Engineer: The target is a DUF3575 domain-containing protein from an unclassified Hymenobacter: MKNFLLLCALAGWVRVASAQDAPRPNTQVVSVGAFGLAPNAGLQYEFRLTKHFSLGVQGARYFSSDYPGYQAALFGRYYFRPAAPAGFYAQGQLGAFWHDGQIRAEMPGYSGQSATRLKGPGFGLGLGYQLLLGQHLALNAGLGLKFYFIKNLGYCDCGYVGDWYTTGQPGSVLDGQLNIGYAF

The starting nanobody, numbered sequentially along its chain, is: QVQLVESGGGLVQAGGSLRLSCTASGYISNFNRLAWYRQAPGKERELVAAINRFGIIEYADSVKGRFTISRDNTKNTVSLQMDSLKPEDTAVYYCNAIYIDKGRGIIYIFWGQGTQVTVSS

Analyst: Every structure and binding effect here is computed, not measured.

Engineer: How does R53S with R104K compare with the starting binder?

Analyst: It probably binds about as well, so the parent stays. In the binder's CDR2, Arg53 only grazes target Tyr160 and Val161, and serine grazes Gly159. Binder residue 104 just brushes target Asp66 as either arginine or lysine. Both positions seem peripheral.

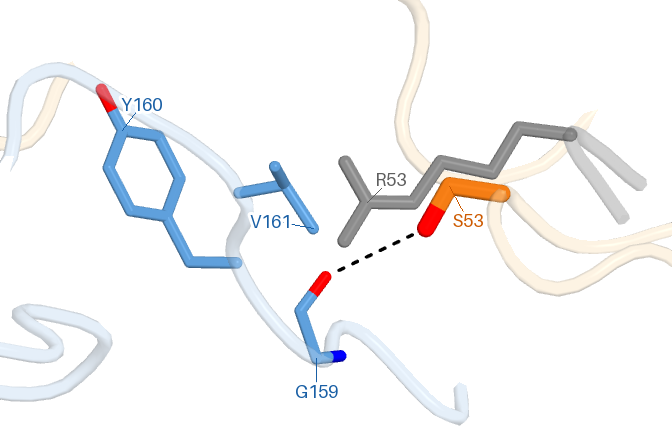
R53S near target Gly159, Tyr160 and Val161, with the old side chain gray, the new one orange and target residues blue. These views use one predicted model apiece and draw its polar contacts as dashes; the text follows the consensus of the predictions, so the two can differ.

Engineer: Consider I106W with I107M. Does that raise, lower or preserve binding?

Analyst: It lowers predicted binding sharply, and both mutations are dropped. In the parent's CDR3, Ile107 forms backbone hydrogen bonds with target Gln102 and Arg104 and rests against Leu118 and Leu153, while binder Ile106 makes little contact. The variant has no reliable bound structure. A bulky tryptophan or flexible methionine may disturb this pairing with the target's strand.

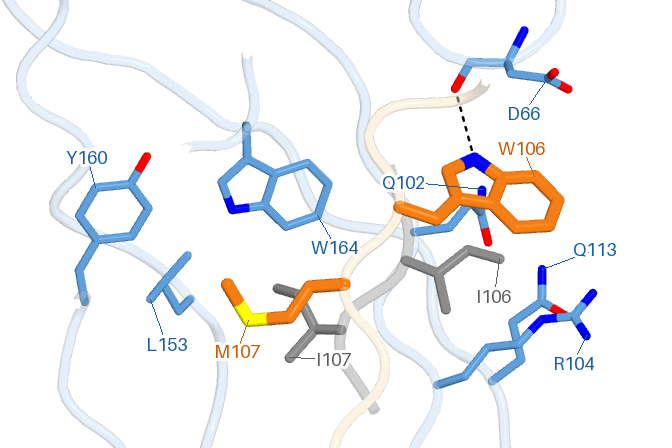
I106W and I107M with target Gln102, Arg104 and Leu153.

Engineer: Tell me if F54K with Y108E compromises binding.

Analyst: Yes, predicted binding is badly compromised, so the parent stands. Binder Phe54 lies against target Val161, and binder Tyr108 against target Arg104. Replacing both rings with charged groups may remove useful packing, but the variant cannot be placed confidently.

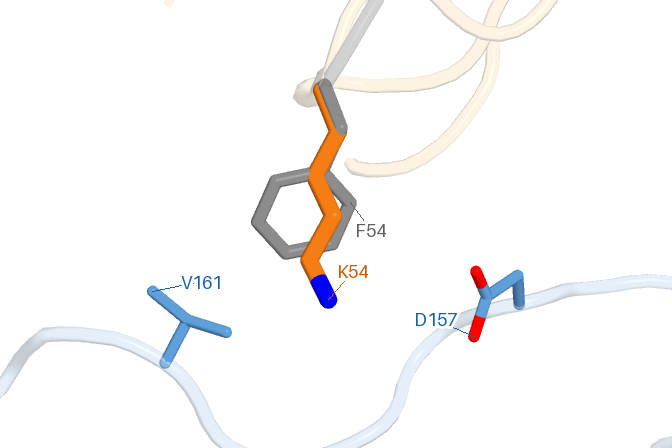
F54K laid onto the parent's pose, beside target Asp157 and Val161.

Engineer: Is R33Q with G105F a favorable change?

Analyst: Yes, it is predicted to be favorable, and it becomes the parent. In CDR1, Gln33 keeps arginine's hydrogen bond to the backbone of target Tyr155 and adds another to that of Asp157. In CDR3, Phe105 keeps glycine's backbone bond with target Gln102, while its ring settles among Tyr67, Phe97, His99, Leu118, Pro170 and Gly171. Filling this aromatic-rich pocket plausibly helps, though neither mutation is isolated. The binder also shifts, bringing its Lys102 against target Val161 and Gly162.

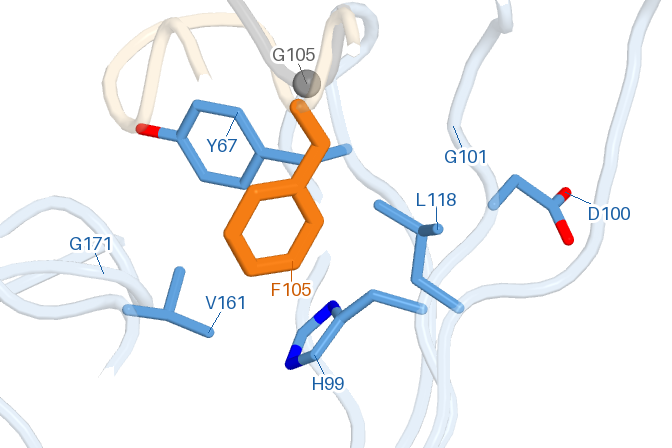
G105F with target Tyr67, His99, Leu118 and Gly171.

Engineer: Does the variant with I100T and I106F hold onto the target as well as this parent?

Analyst: No, it is expected to hold far less well and is set aside. Binder Ile100 sits against target Ile150 and Cys158, a nonpolar patch that may suit threonine poorly. Binder Ile106 only skims target Gln102 and Arg104. With no dependable pose, the effect of a ring there is unclear.

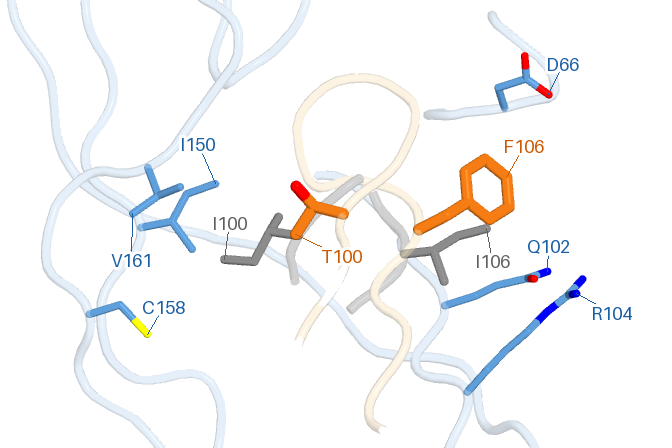
I100T and I106F with target Gln102, Arg104, Ile150 and Cys158.

Engineer: Evaluate K102L with I107H against the parent.

Analyst: It probably underperforms by a wide margin, so neither mutation is kept. Binder Lys102 lies along target Val161 to Asp163 and forms a salt bridge with Asp163, which leucine cannot do. Binder Ile107 nestles against target Ile103, Leu118 and Leu153, likely a poor setting for polar histidine. No convincing complex emerges to separate these effects.

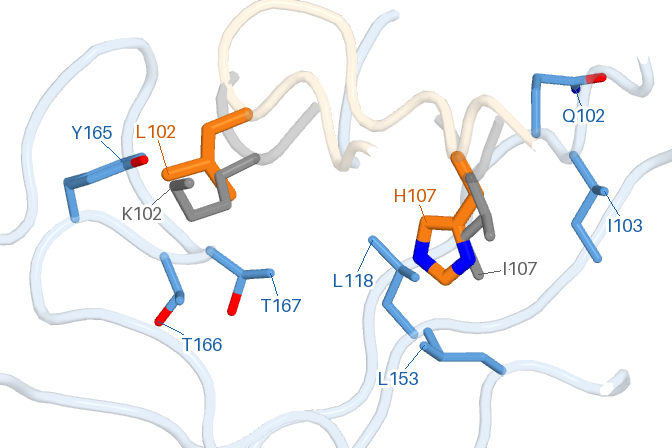
K102L and I107H with target Gln102, Ile103, Leu118 and Leu153.

Engineer: Consider F105K with Y108E. Does binding rise, fall or hold?

Analyst: It falls steeply in the prediction, and the parent is unchanged. The variant's placement is uncertain, but it gives up the binder's Phe105 ring in the target's aromatic pocket and its Tyr108 ring against target Arg104. Glutamate could in principle pair with that arginine, yet both variants carrying Y108E fare badly.

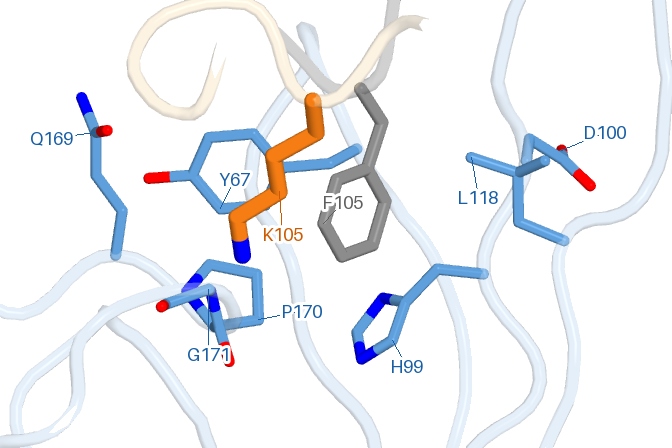
F105K laid onto the parent's pose, with target Tyr67, His99, Leu118 and Pro170.

Engineer: Tell me whether Q33W with I107Q compromises binding.

Analyst: Yes, modelled binding suffers severely, and the pair is discarded. Tryptophan lacks the amide with which binder Gln33 bonds to the backbone of target Tyr155 and Asp157. Meanwhile, binder position 107 gains an amide where isoleucine meets hydrophobic target side chains. Either could hurt, and there is no trustworthy pose to decide.

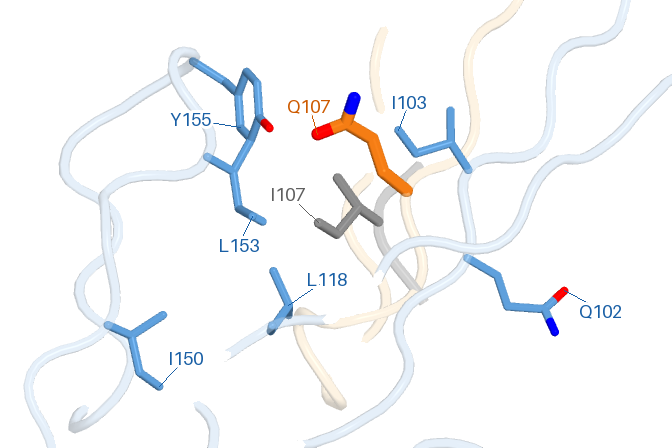
I107Q with target Ile103, Leu118, Ile150 and Leu153.

Engineer: Would N52E with I107Y be favorable?

Analyst: No, it is predicted to be strongly unfavorable, so the parent remains. Binder Asn52 hydrogen-bonds to the backbone of target Asp157, and glutamate would bring a negative charge near that aspartate. Tyrosine may be too large for the space binder Ile107 occupies. Both ideas are inferences, as the variant finds no clear binding position.

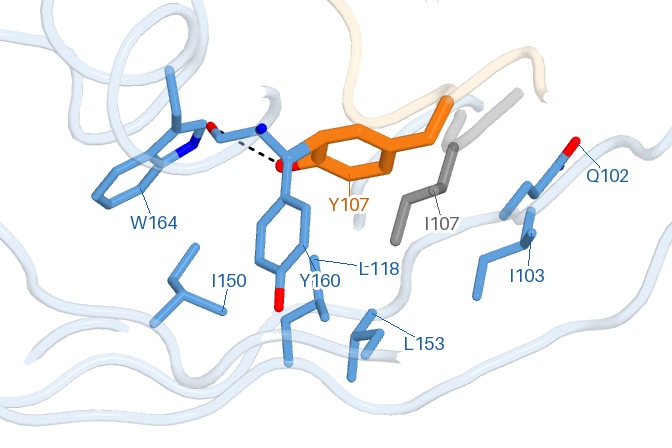
I107Y with target Ile103, Leu118, Ile150 and Leu153.

Engineer: With K102I and I107E, does the binder hold on as well as before?

Analyst: No, its computed hold is far weaker, and neither mutation carries forward. Its pose is unresolved, but the binder gives up Lys102's salt bridge to target Asp163 and would put a charge against target Ile103, Leu118 and Leu153. Burying a carboxylate there is probably costly.

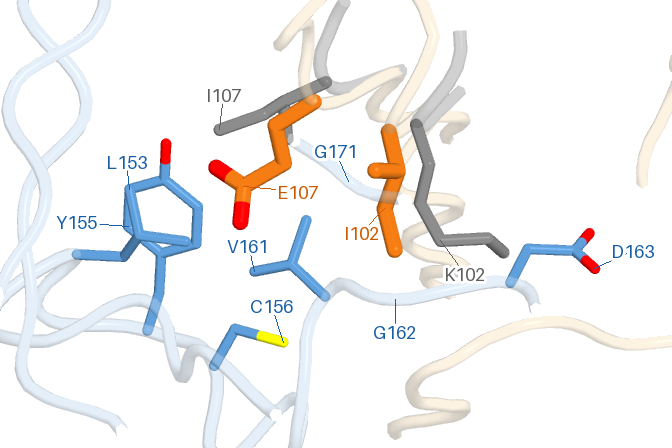
K102I and I107E laid onto the parent's pose, with target Leu153, Val161 and Asp163.

Engineer: Evaluate how E58N with F110V affects the binder.

Analyst: It probably outperforms the parent, and both mutations are kept. Binder residue 58 has no steady target contact before or after, and Val110 only brushes target Glu106, which phenylalanine leans on. Elsewhere, binder Asn52 gains a hydrogen bond to target Asp157 and binder Ile106 meets target Gln102, while the binder's Lys102, Phe105 and Ile107 lose some packing. These contacts do not clearly explain the gain.

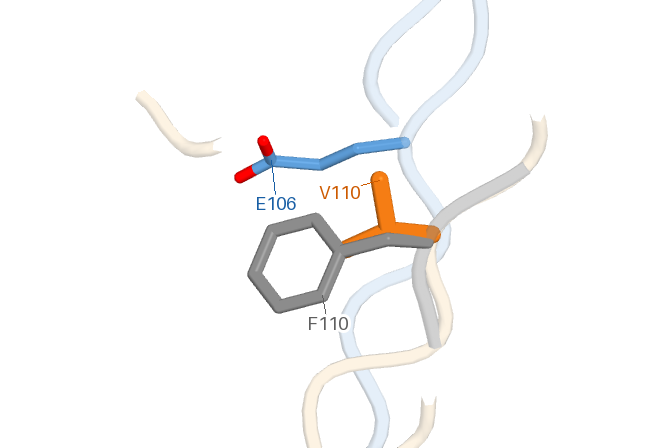
F110V beside target Glu106.

Engineer: Consider G103A with I109R. Does it raise, lower or preserve binding?

Analyst: It lowers predicted binding greatly, so the parent stays. Binder Gly103 sits lightly by target Asp66, Tyr67 and Gln169. Binder Ile109 pairs its backbone with target Arg104 and Glu106 and presses against Ile103 and Tyr155. A long, charged arginine may disrupt that fit, though without a credible pose the alanine cannot be cleared.

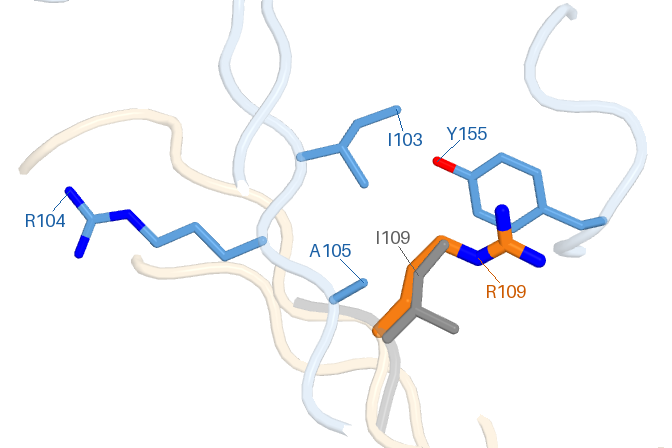
I109R with target Ile103, Arg104, Ala105 and Tyr155.

Engineer: Tell me if Q33E with V110F compromises binding.

Analyst: Yes, binding is predicted to weaken, and the variant is dropped. Binder Glu33 still touches target Cys156 but loses the hydrogen bonds to the Tyr155 and Asp157 backbone, perhaps because a carboxylate cannot donate them as an amide can. Binder Phe110 regains its packing with target Glu106, and binder Lys102 its salt bridge with target Asp163, without making up the difference.

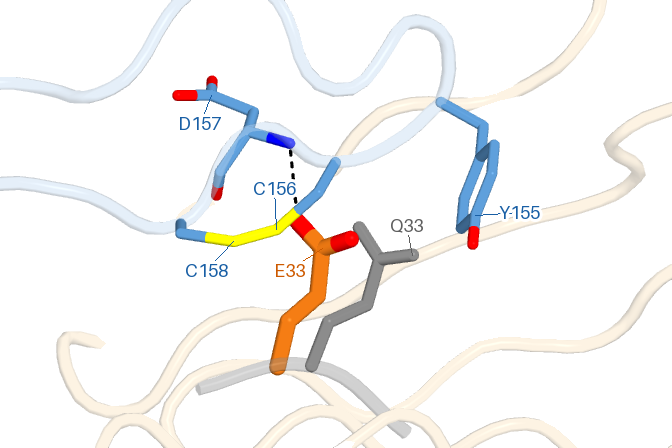
Q33E with target Tyr155, Cys156, Asp157 and Cys158.

Engineer: Is Q33R with F105G favorable for binding?

Analyst: No, the prediction is unfavorable, so the binder keeps Gln33 and Phe105. Arg33 now only grazes target Tyr155 and Asp157. Binder Gly105 retains the backbone bond to target Gln102 but vacates the pocket. The binder's Asn32 and Asn52 also lose their bonds to the backbone of target Cys158 and Asp157, respectively. This reversal supports the earlier pair without dividing the credit.

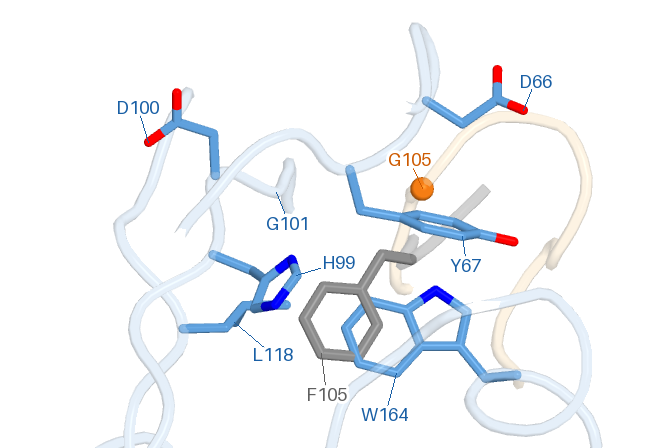
F105G with target Tyr67, His99 and Leu118.

Engineer: Does the variant with K102G and I106V hold on as well as the parent?

Analyst: Yes, it is predicted to hold even better, and it becomes the parent. Binder Lys102 rests on target Gly162 and Asp163, whereas glycine hardly touches that loop. Binder Val106 meets target Gln102 as isoleucine does. The binder's Gln33, Leu47 and Ala50 gain packing with target Tyr155, although its Ile98 loses that contact. Also lost are Gln33's packing with target Cys156 and a hydrogen bond from binder Asn52 to target Asp157. Glycine may let CDR3 settle differently, but either mutation could be responsible.

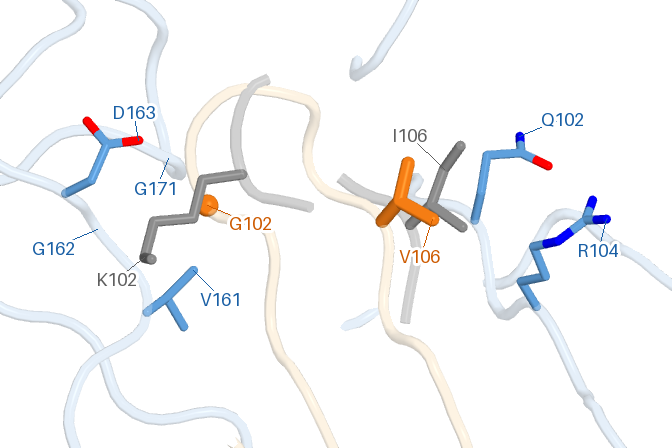
K102G and I106V with target Gln102, Gly162 and Asp163.

Engineer: Evaluate Q33F with I56R against the parent.

Analyst: It probably underperforms by far and is not kept. Binder Arg56 forms a salt bridge with target Asp157, which isoleucine scarcely reaches. Binder Phe33 touches target Cys156 but loses glutamine's bonds to the Tyr155 and Asp157 backbone, and the binder's Ala50 and Asn58 stop packing against target Tyr155. Those losses seem to outweigh the new salt bridge.

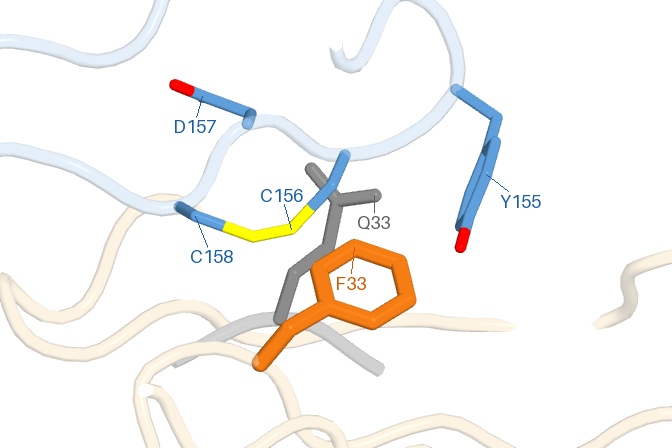
Q33F with target Tyr155, Cys156, Asp157 and Cys158.

Engineer: Which design is best overall?

Analyst: The one carrying R33Q, E58N, K102G, G105F, I106V and F110V, which has a confidently modelled interface and is predicted to bind far better than the start: QVQLVESGGGLVQAGGSLRLSCTASGYISNFNQLAWYRQAPGKERELVAAINRFGIINYADSVKGRFTISRDNTKNTVSLQMDSLKPEDTAVYYCNAIYIDGGRFVIYIVWGQGTQVTVSS

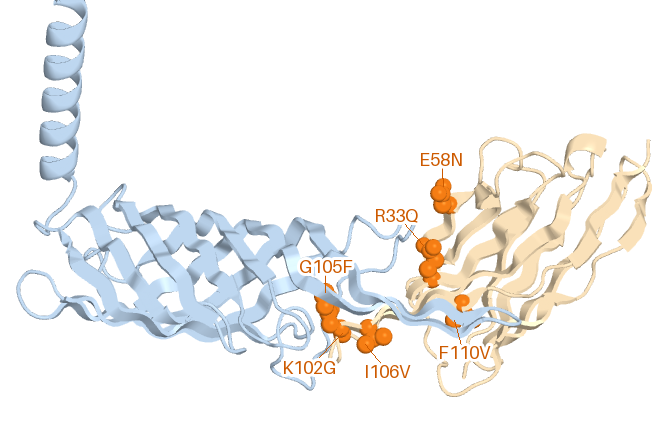
The final complex, with the target pale blue, the binder pale orange and side chains that differ from the start as orange spheres.

Engineer: What does this target want from a binder?

Analyst: The predictions favor backbone pairing of binder residues 105, 107, 109 and 111 with the target strand from Gln102 to Glu106, reinforced by nonpolar side chains. Binder Phe105 fills the pocket by target Tyr67, Phe97 and His99, and binder Ile107 and Ile109 cover the patch around target Ile103. The binder's Tyr108 and Trp111 lie against target Arg104 and Met107, respectively.

At the target loop from Tyr155 to Cys158, they favor neutral amides for hydrogen bonding, supplied by binder Asn32, Gln33, Asn52 and Asn58, with packing from its Leu47, Ala50, Ile98 and Ile100. Smaller residues are accommodated at binder positions 102, 106 and 110.

They disfavor variants that replace binder Ile107, put charges at 54, 105, 108 or 109, add rings at 106, or swap Gln33 for a charged or aromatic residue. Since every mutation comes paired, these preferences are inferred, but they point to protecting hydrophobic packing and bonds to the target's backbone ahead of adding salt bridges.